Interviewer: The target is a ribosomal protein eL8/eL30/eS12/Gadd45 domain-containing protein from an Oscillospiraceae bacterium.

Target sequence: MSRKIISALSLARRGGKLEMGFLASKTAVEKNRAKVIAVTSDISEGTLKKIKRVCLEGDVDIAYLPITKEDLEKQGMRSFVLCAICDDNFKNLLDKAMGEADIC

Starting minibinder: HELRRELRIHRRRAERIARNAGSMSPEELMDRIMEAFQAMFGFLDVIEDTMERLERNPGPGSEEELRIAREVMAEVEKIQKELDEALEQ

Predicted starting complex, target first:
């Protein structure tokens, strides 16, 4: 599971469709570019509460990834606790990687 | 072995994508790579199901089947990395 998820995120980054970190993700939602927000399992309660508010106001779903920021680092990605996927095709690829839509 | 045969399908597709990359738009290339990733995700699911079955109900030859499944899984990950790197150039 985690290797598929990280592969999907890596490809989204290479395609220029991944915004990493809180500020970039918030901006992507506000500008109507974000198709889904993905959060790591080790995101803090405070940060999660903040991005939930942003997503509610922007009508964007949240995907809860079963990986940590350390898992991202081990695979050569920049560590983050949340990101925005800004393309429907990459959102669908992430959904396939997770085996189901874990969107709330 | 069926896993090795299916691996060859994914390898050949990836090689075709890499060969034709210069004749595709960036959007077309990304679409082909995404399609290849989707197919490989399905294959990884088959490999994982096979490993779970063998681990749950060991029998004669289970150790060899598990070894092959791990090798094939590693090769799929290698194909994915090669396609990802091909996007840089």

All structures and outcomes discussed here are computed predictions, not laboratory measurements.

What does Met30Leu/Asp31Leu/Glu88Lys do to the binder?

Designer: Predicted affinity is essentially unchanged, so the starting design remains the current lead. On the binder's second helix, Leu30 keeps methionine's contact with target Phe90 but trades target Leu11 for Gly15, while position 31 has no lasting contact either way. On the third helix, Lys88 replaces a salt bridge to target Arg14 with a nearby like charge. The contacts don't explain why that is tolerated.

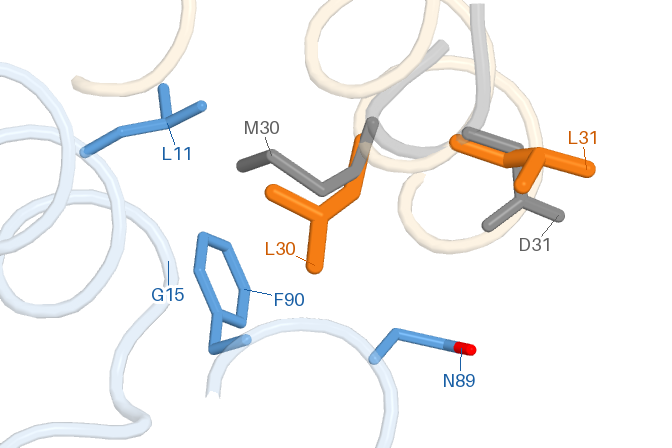
Met30Leu and Asp31Leu, with old side chains in gray, new ones in orange, and target Leu11, Gly15, Asn89 and Phe90 in blue. Each close-up shows one of several predicted models, with close polar atoms joined by dashes; only those that persist from model to model count as bonds in the text.

Interviewer: What about Gln38Thr?

Designer: It is predicted to bind about as well as the current lead, and isn't kept. Glutamine only grazes target Leu93 and Lys96, whereas the shorter threonine rests against Lys96, apparently too small a difference to matter.

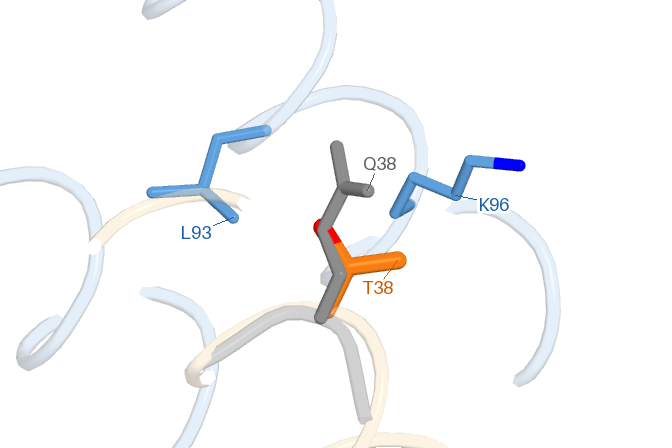
Gln38Thr beside target Leu93 and Lys96.

Interviewer: And Asp84Met, on the third helix?

Designer: Predicted affinity rises sharply, making this the current lead. Aspartate forms a salt bridge with target Arg14. Methionine gives that up but lies against target Ser10, Leu11 and Arg14, with a backbone hydrogen bond to the arginine. Binder Gln80 also gains a hydrogen bond to target Ser7. A flexible, nonpolar side chain probably covers the leucine and the arginine's hydrocarbon stem better than a short acid can.

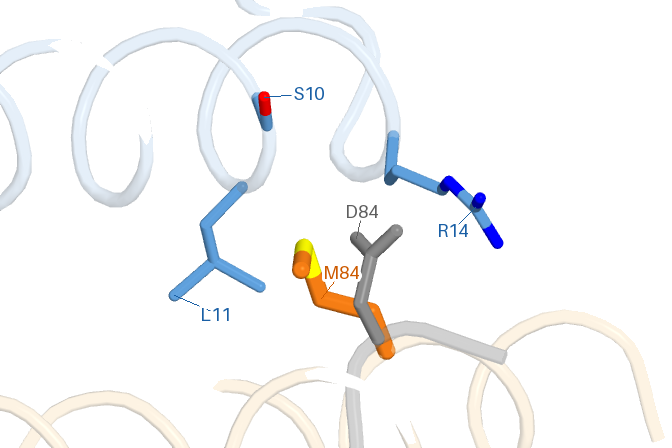
Asp84Met with target Ser10, Leu11 and Arg14.

Interviewer: With Met84 in place, how does Glu48Arg/Gln80Phe fare?

Designer: It is expected to be a much weaker binder, and has no reliable placement on the target. In the current lead, Glu48 brushes target Met1 and Gln80 hydrogen-bonds to target Ser7. Phenylalanine cannot make that bond, and arginine brings positive charge toward an already basic target helix. Either could be responsible.

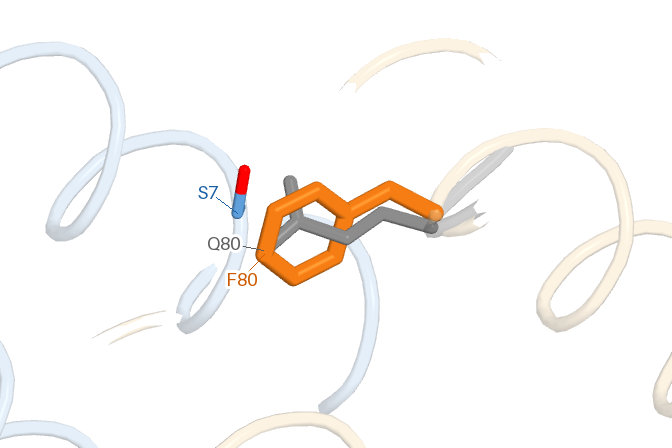
Gln80Phe near target Ser7, overlaid on the earlier design's pose.

Interviewer: What happens with Met30Ile/Phe37Trp/Leu87Asp?

Designer: Predicted affinity falls steeply, and the binding arrangement becomes uncertain. All three original residues touch target Leu11, though Leu87 only lightly; Met30 also meets target Phe90, and Phe37 target Ser7. Adding branching, bulk and a charge around one hydrophobic patch may spoil its fit, but the effects can't be separated.

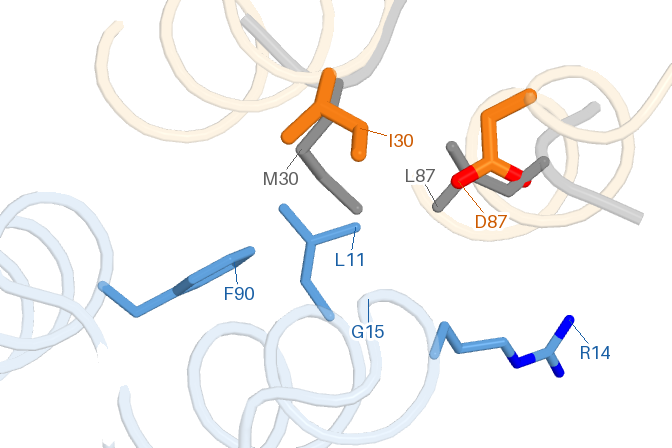
Met30Ile and Leu87Asp overlaid on the earlier pose, with target Leu11, Arg14, Gly15 and Phe90.

Interviewer: And Met30Ile/Leu87Tyr?

Designer: This design is also predicted to bind far worse, with no dependable complex to inspect. Isoleucine may lack Met30's reach toward target Leu11 and Phe90, or tyrosine may be too large where Leu87 skims target Leu11 and Arg14. Met30Ile is shared with the previous design, but neither design isolates it.

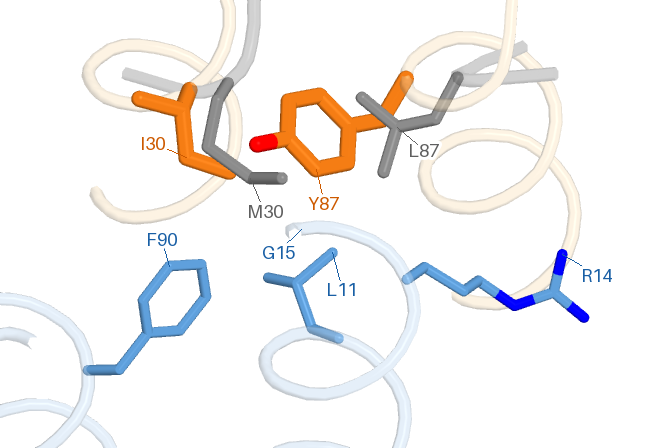
Met30Ile and Leu87Tyr with target Leu11, Arg14, Gly15 and Phe90.

Interviewer: How about Ile33Leu/Phe41Val/Asp45Glu, all on the second helix?

Designer: A large fall in predicted affinity follows, and the new contacts can't be trusted. In the current lead, Ile33 touches target Leu11, Asp45 pairs with target Lys4, and Phe41 nestles among target Lys4, Ser7, Ala8, Leu93, Lys96 and Ala97. Valine would probably leave much of that space empty, although the two conservative mutations may contribute.

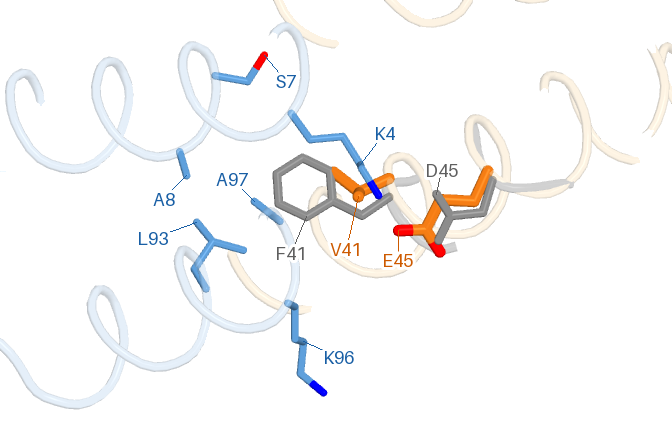
Phe41Val and Asp45Glu overlaid on the earlier pose, with target Lys4, Ser7, Ala8, Leu93, Lys96 and Ala97.

Interviewer: What comes of Phe41Tyr/Glu77Tyr/Gln80Ser?

Designer: It is expected to be a weaker binder. Tyr41 stays in the same site and hydrogen-bonds to the backbone of target Lys4 and Ala8. However, Tyr77 trades a salt bridge to target Arg3 for packing against Arg3 and Lys4, Ser80 loses the hydrogen bond to target Ser7, and binder Met30 leaves target Leu11. The new bonds seem not to repay the losses.

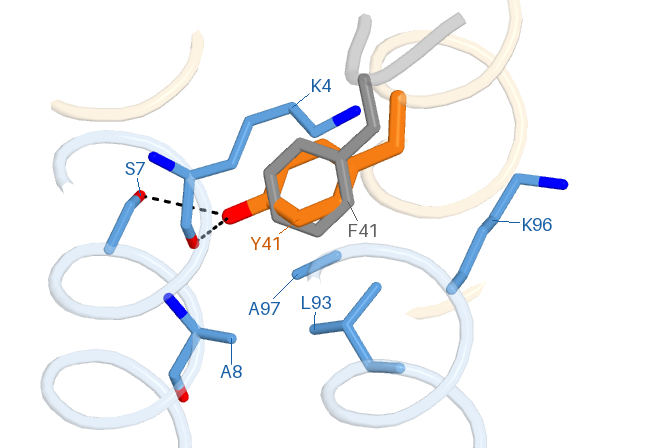
Phe41Tyr among target Lys4, Ser7, Ala8, Leu93, Lys96 and Ala97.

Interviewer: What does Gln38Val/Glu77Arg do?

Designer: Predicted affinity falls. Arg77 still touches target Arg3, but two positive charges now sit where there was a salt bridge. Val38 loses glutamine's contact with target Lys96 and hardly reaches target Leu93. Repulsion is a plausible cause, though the lost packing could matter too.

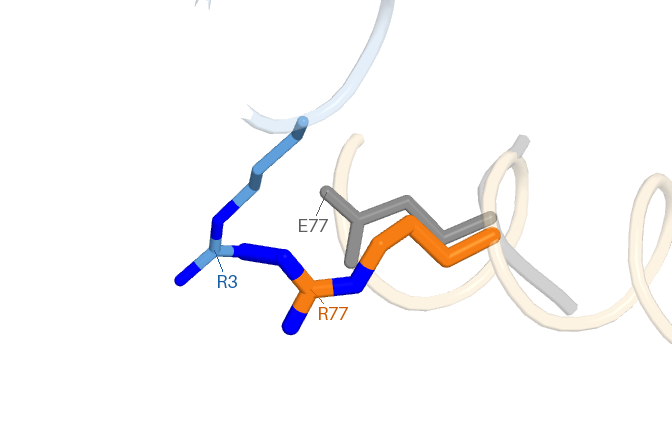
Glu77Arg beside target Arg3.

Interviewer: And Phe37Arg alone?

Designer: The design is predicted to bind much worse, and no convincing bound arrangement emerges. Phe37 lies over target Ser7 and Leu11. Arginine would put a charge that is costly to bury against that leucine, so I infer that this position needs a nonpolar surface.

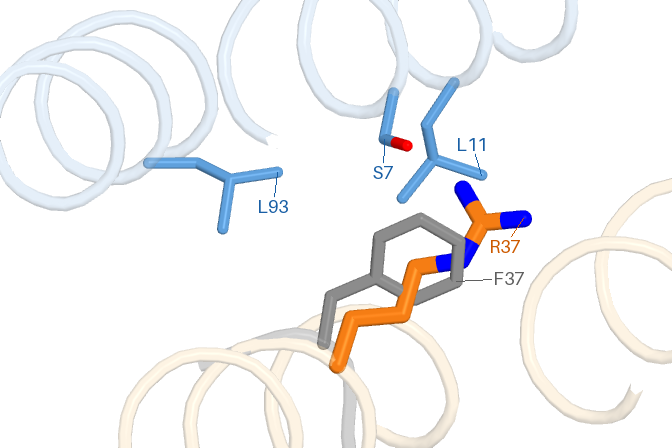
Phe37Arg overlaid on the earlier pose, with target Ser7, Leu11 and Leu93.

Interviewer: How does Met73Phe/Leu87Asn compare with the current lead?

Designer: It is expected to be far weaker. Met73 leans on target Arg3, whereas phenylalanine finds no stable partner. Asn87 keeps a faint contact with target Arg14 but loses leucine's light touch on target Leu11, and binder Gln80's hydrogen bond to target Ser7 disappears. Together, the mutations may loosen the third helix's hold at widely separated points.

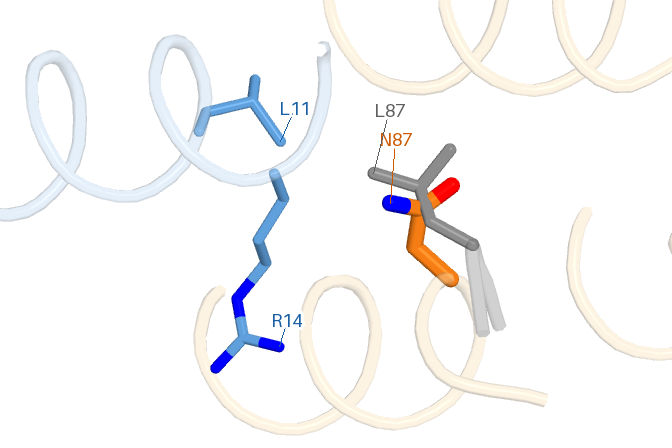
Leu87Asn with target Leu11 and Arg14.

Interviewer: What about Met30Tyr?

Designer: Predicted affinity drops a long way, leaving the binder's position unresolved. Methionine fits against target Leu11 and Phe90, and its chain can bend to suit them. A rigid ring with a polar tip may not fit the same space.

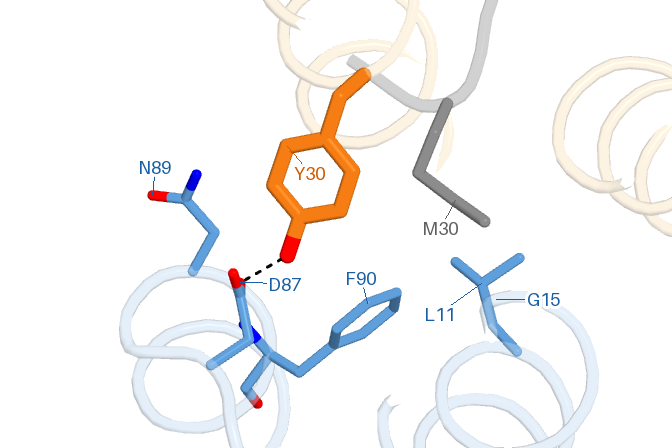
Met30Tyr with target Leu11, Gly15, Asp87, Asn89 and Phe90.

Interviewer: And Met30Arg/Gln38Tyr?

Designer: That pair is predicted to bind worse. Arg30 keeps target Phe90, but loses target Leu11 and approaches the like charge of target Lys17. Tyr38 adds target Leu93 to the existing Lys96 contact, while binder Phe37 and Leu87 gain packing against target Leu93 and Arg14, respectively. The charge at position 30 may outweigh those gains.

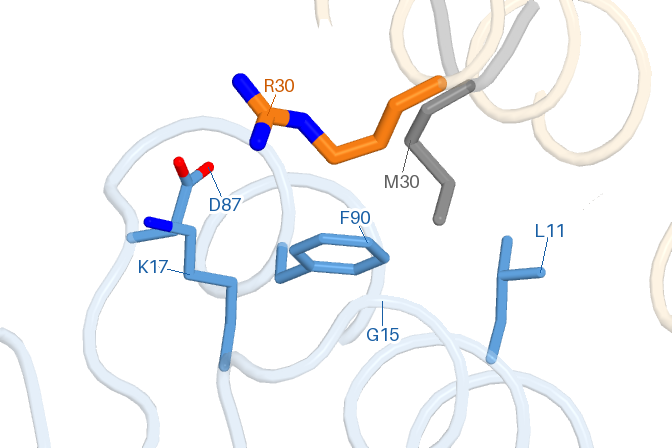
Met30Arg with target Leu11, Gly15, Lys17, Asp87 and Phe90.

Interviewer: What happens with Met34Ile/Glu85Asp?

Designer: This is expected to be a stronger binder, and both mutations join Met84 in the current lead. Ile34 retains target Asn89 and Phe90 and adds Leu93. Asp85 forms a salt bridge with target Arg14, which glutamate scarcely touched. Elsewhere on the binder, Asp31 gains a hydrogen bond to target Asn89, Phe37 reaches target Leu93, and Met30 shifts from target Leu11 to Lys17. Closer hydrophobic packing, the charge pair or both could explain the gain.

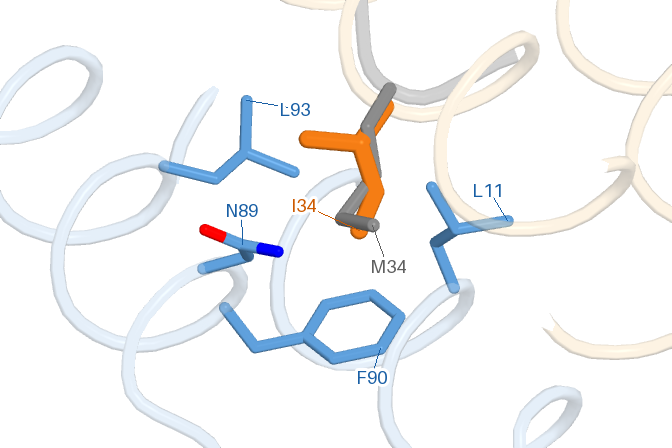
Met34Ile with target Leu11, Asn89, Phe90 and Leu93.

Interviewer: How does Met84Trp fare?

Designer: Predicted affinity falls sharply. Tryptophan touches target Ser10, Leu11 and Arg14, as methionine does, and adds Ser7, but binder Asp85 loses its salt bridge to Arg14. The bulky ring may disturb the arrangement around that arginine. Touching more of the target need not mean fitting it better.

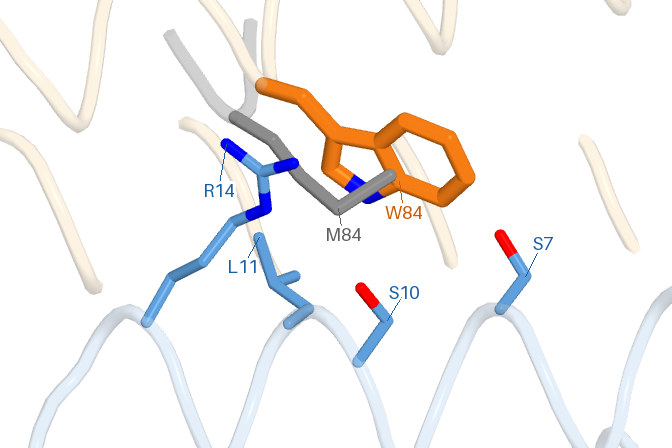
Met84Trp with target Ser7, Ser10, Leu11 and Arg14.

Interviewer: What about Glu48Lys?

Designer: It is predicted to bind far worse, without a trustworthy position on the target. In the current lead, Glu48 forms a salt bridge with target Arg3, so lysine would probably turn attraction into repulsion. The earlier design containing Glu48Arg fits that reading, although it carries a second mutation.

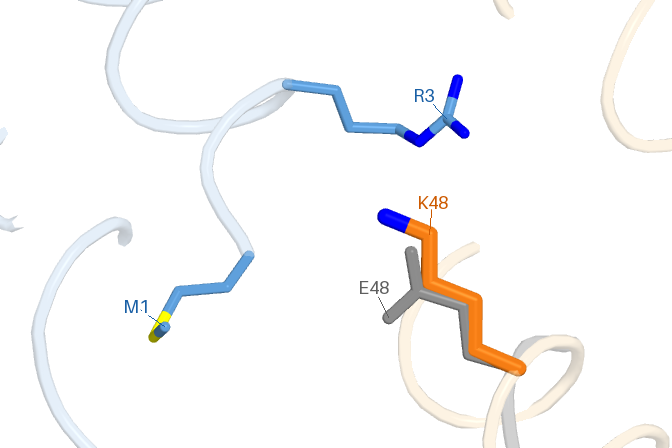
Glu48Lys overlaid on the earlier pose, with target Met1 and Arg3.

Interviewer: And Ile34Tyr?

Designer: A weaker binder is expected. Tyrosine keeps target Asn89 and Leu93 but loses Phe90. Other binder residues also slip: Met30 from target Lys17, Gln38 from target Leu93, and Leu87 from target Leu11. That suggests the ring props the surfaces apart where isoleucine or methionine fits.

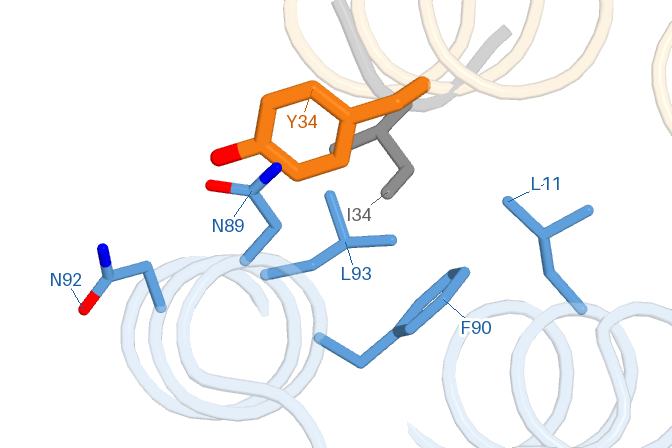
Ile34Tyr with target Leu11, Asn89, Phe90, Asn92 and Leu93.

Interviewer: What does Asp31Asn/Gln38Ala/Asn57His do?

Designer: Predicted affinity rises, and this becomes the current lead. Asn31 keeps the hydrogen bond to target Asn89 while shedding a negative charge. Ala38 touches target Lys96, whereas glutamine rested on target Leu93. Position 57, in a loop, makes no persistent target contact before or after. A neutral group at 31 or less bulk at 38 may help, but the contacts don't clearly explain the gain.

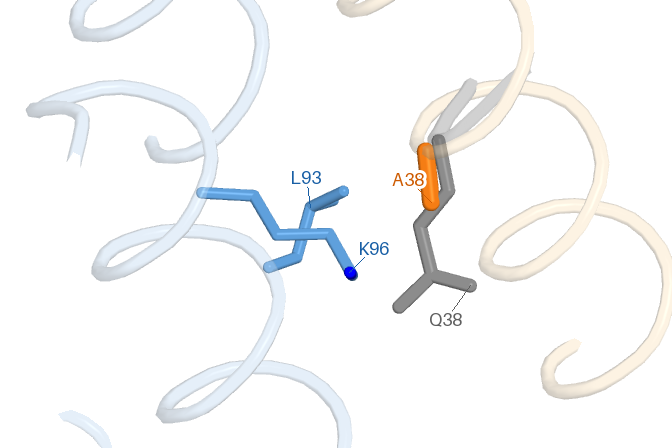
Gln38Ala beside target Leu93 and Lys96.

Interviewer: Which design is best overall?

Designer: The one carrying Asp31Asn/Met34Ile/Gln38Ala/Asn57His/Asp84Met/Glu85Asp. It is predicted to bind far better than the starting design, and its interface is modelled with confidence.

Its sequence: HELRRELRIHRRRAERIARNAGSMSPEELMNRIIEAFAAMFGFLDVIEDTMERLERHPGPGSEEELRIAREVMAEVEKIQKELMDALEQ

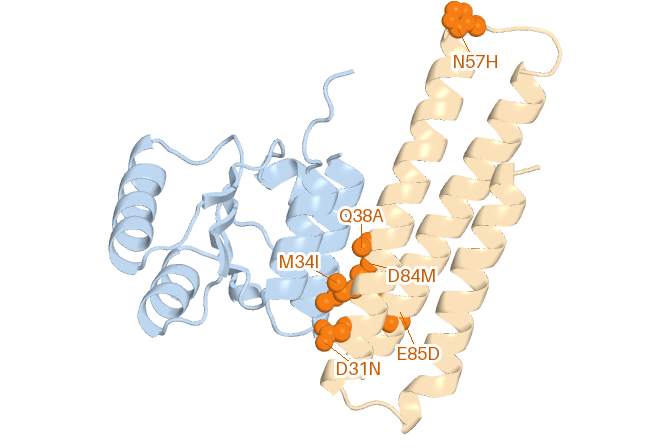
The whole final complex, with the target in pale blue, the binder in pale orange, and side chains that differ from the start as orange spheres.

Interviewer: So what does this target want from a binder?

Designer: The predictions favor a closely fitted hydrophobic center over target Leu11, Phe90 and Leu93. The binder's second helix supplies flexible Met30, branched Ile33 and Ile34, and the rings of Phe37 and Phe41. The third adds Leu87 and Met84, where replacing an acid with a flexible, nonpolar chain gives the clearest gain from a single mutation.

Around that center, they favor acids facing the target's positive charges: binder Asp45 for Lys4, Glu77 and possibly Glu48 for Arg3, and Asp85 and Glu88 for Arg14, though position 88 seems more forgiving. Position 31 offers a hydrogen bond to target Asn89, and a small residue suffices at 38.

They argue against positive charge at binder positions 37 and 48, and probably at 30 and 77, and against large aromatic rings at 30, 34 and 84. Shrinking Phe41 or making Leu87 polar also looks unfavorable, though that evidence comes only from combined mutations.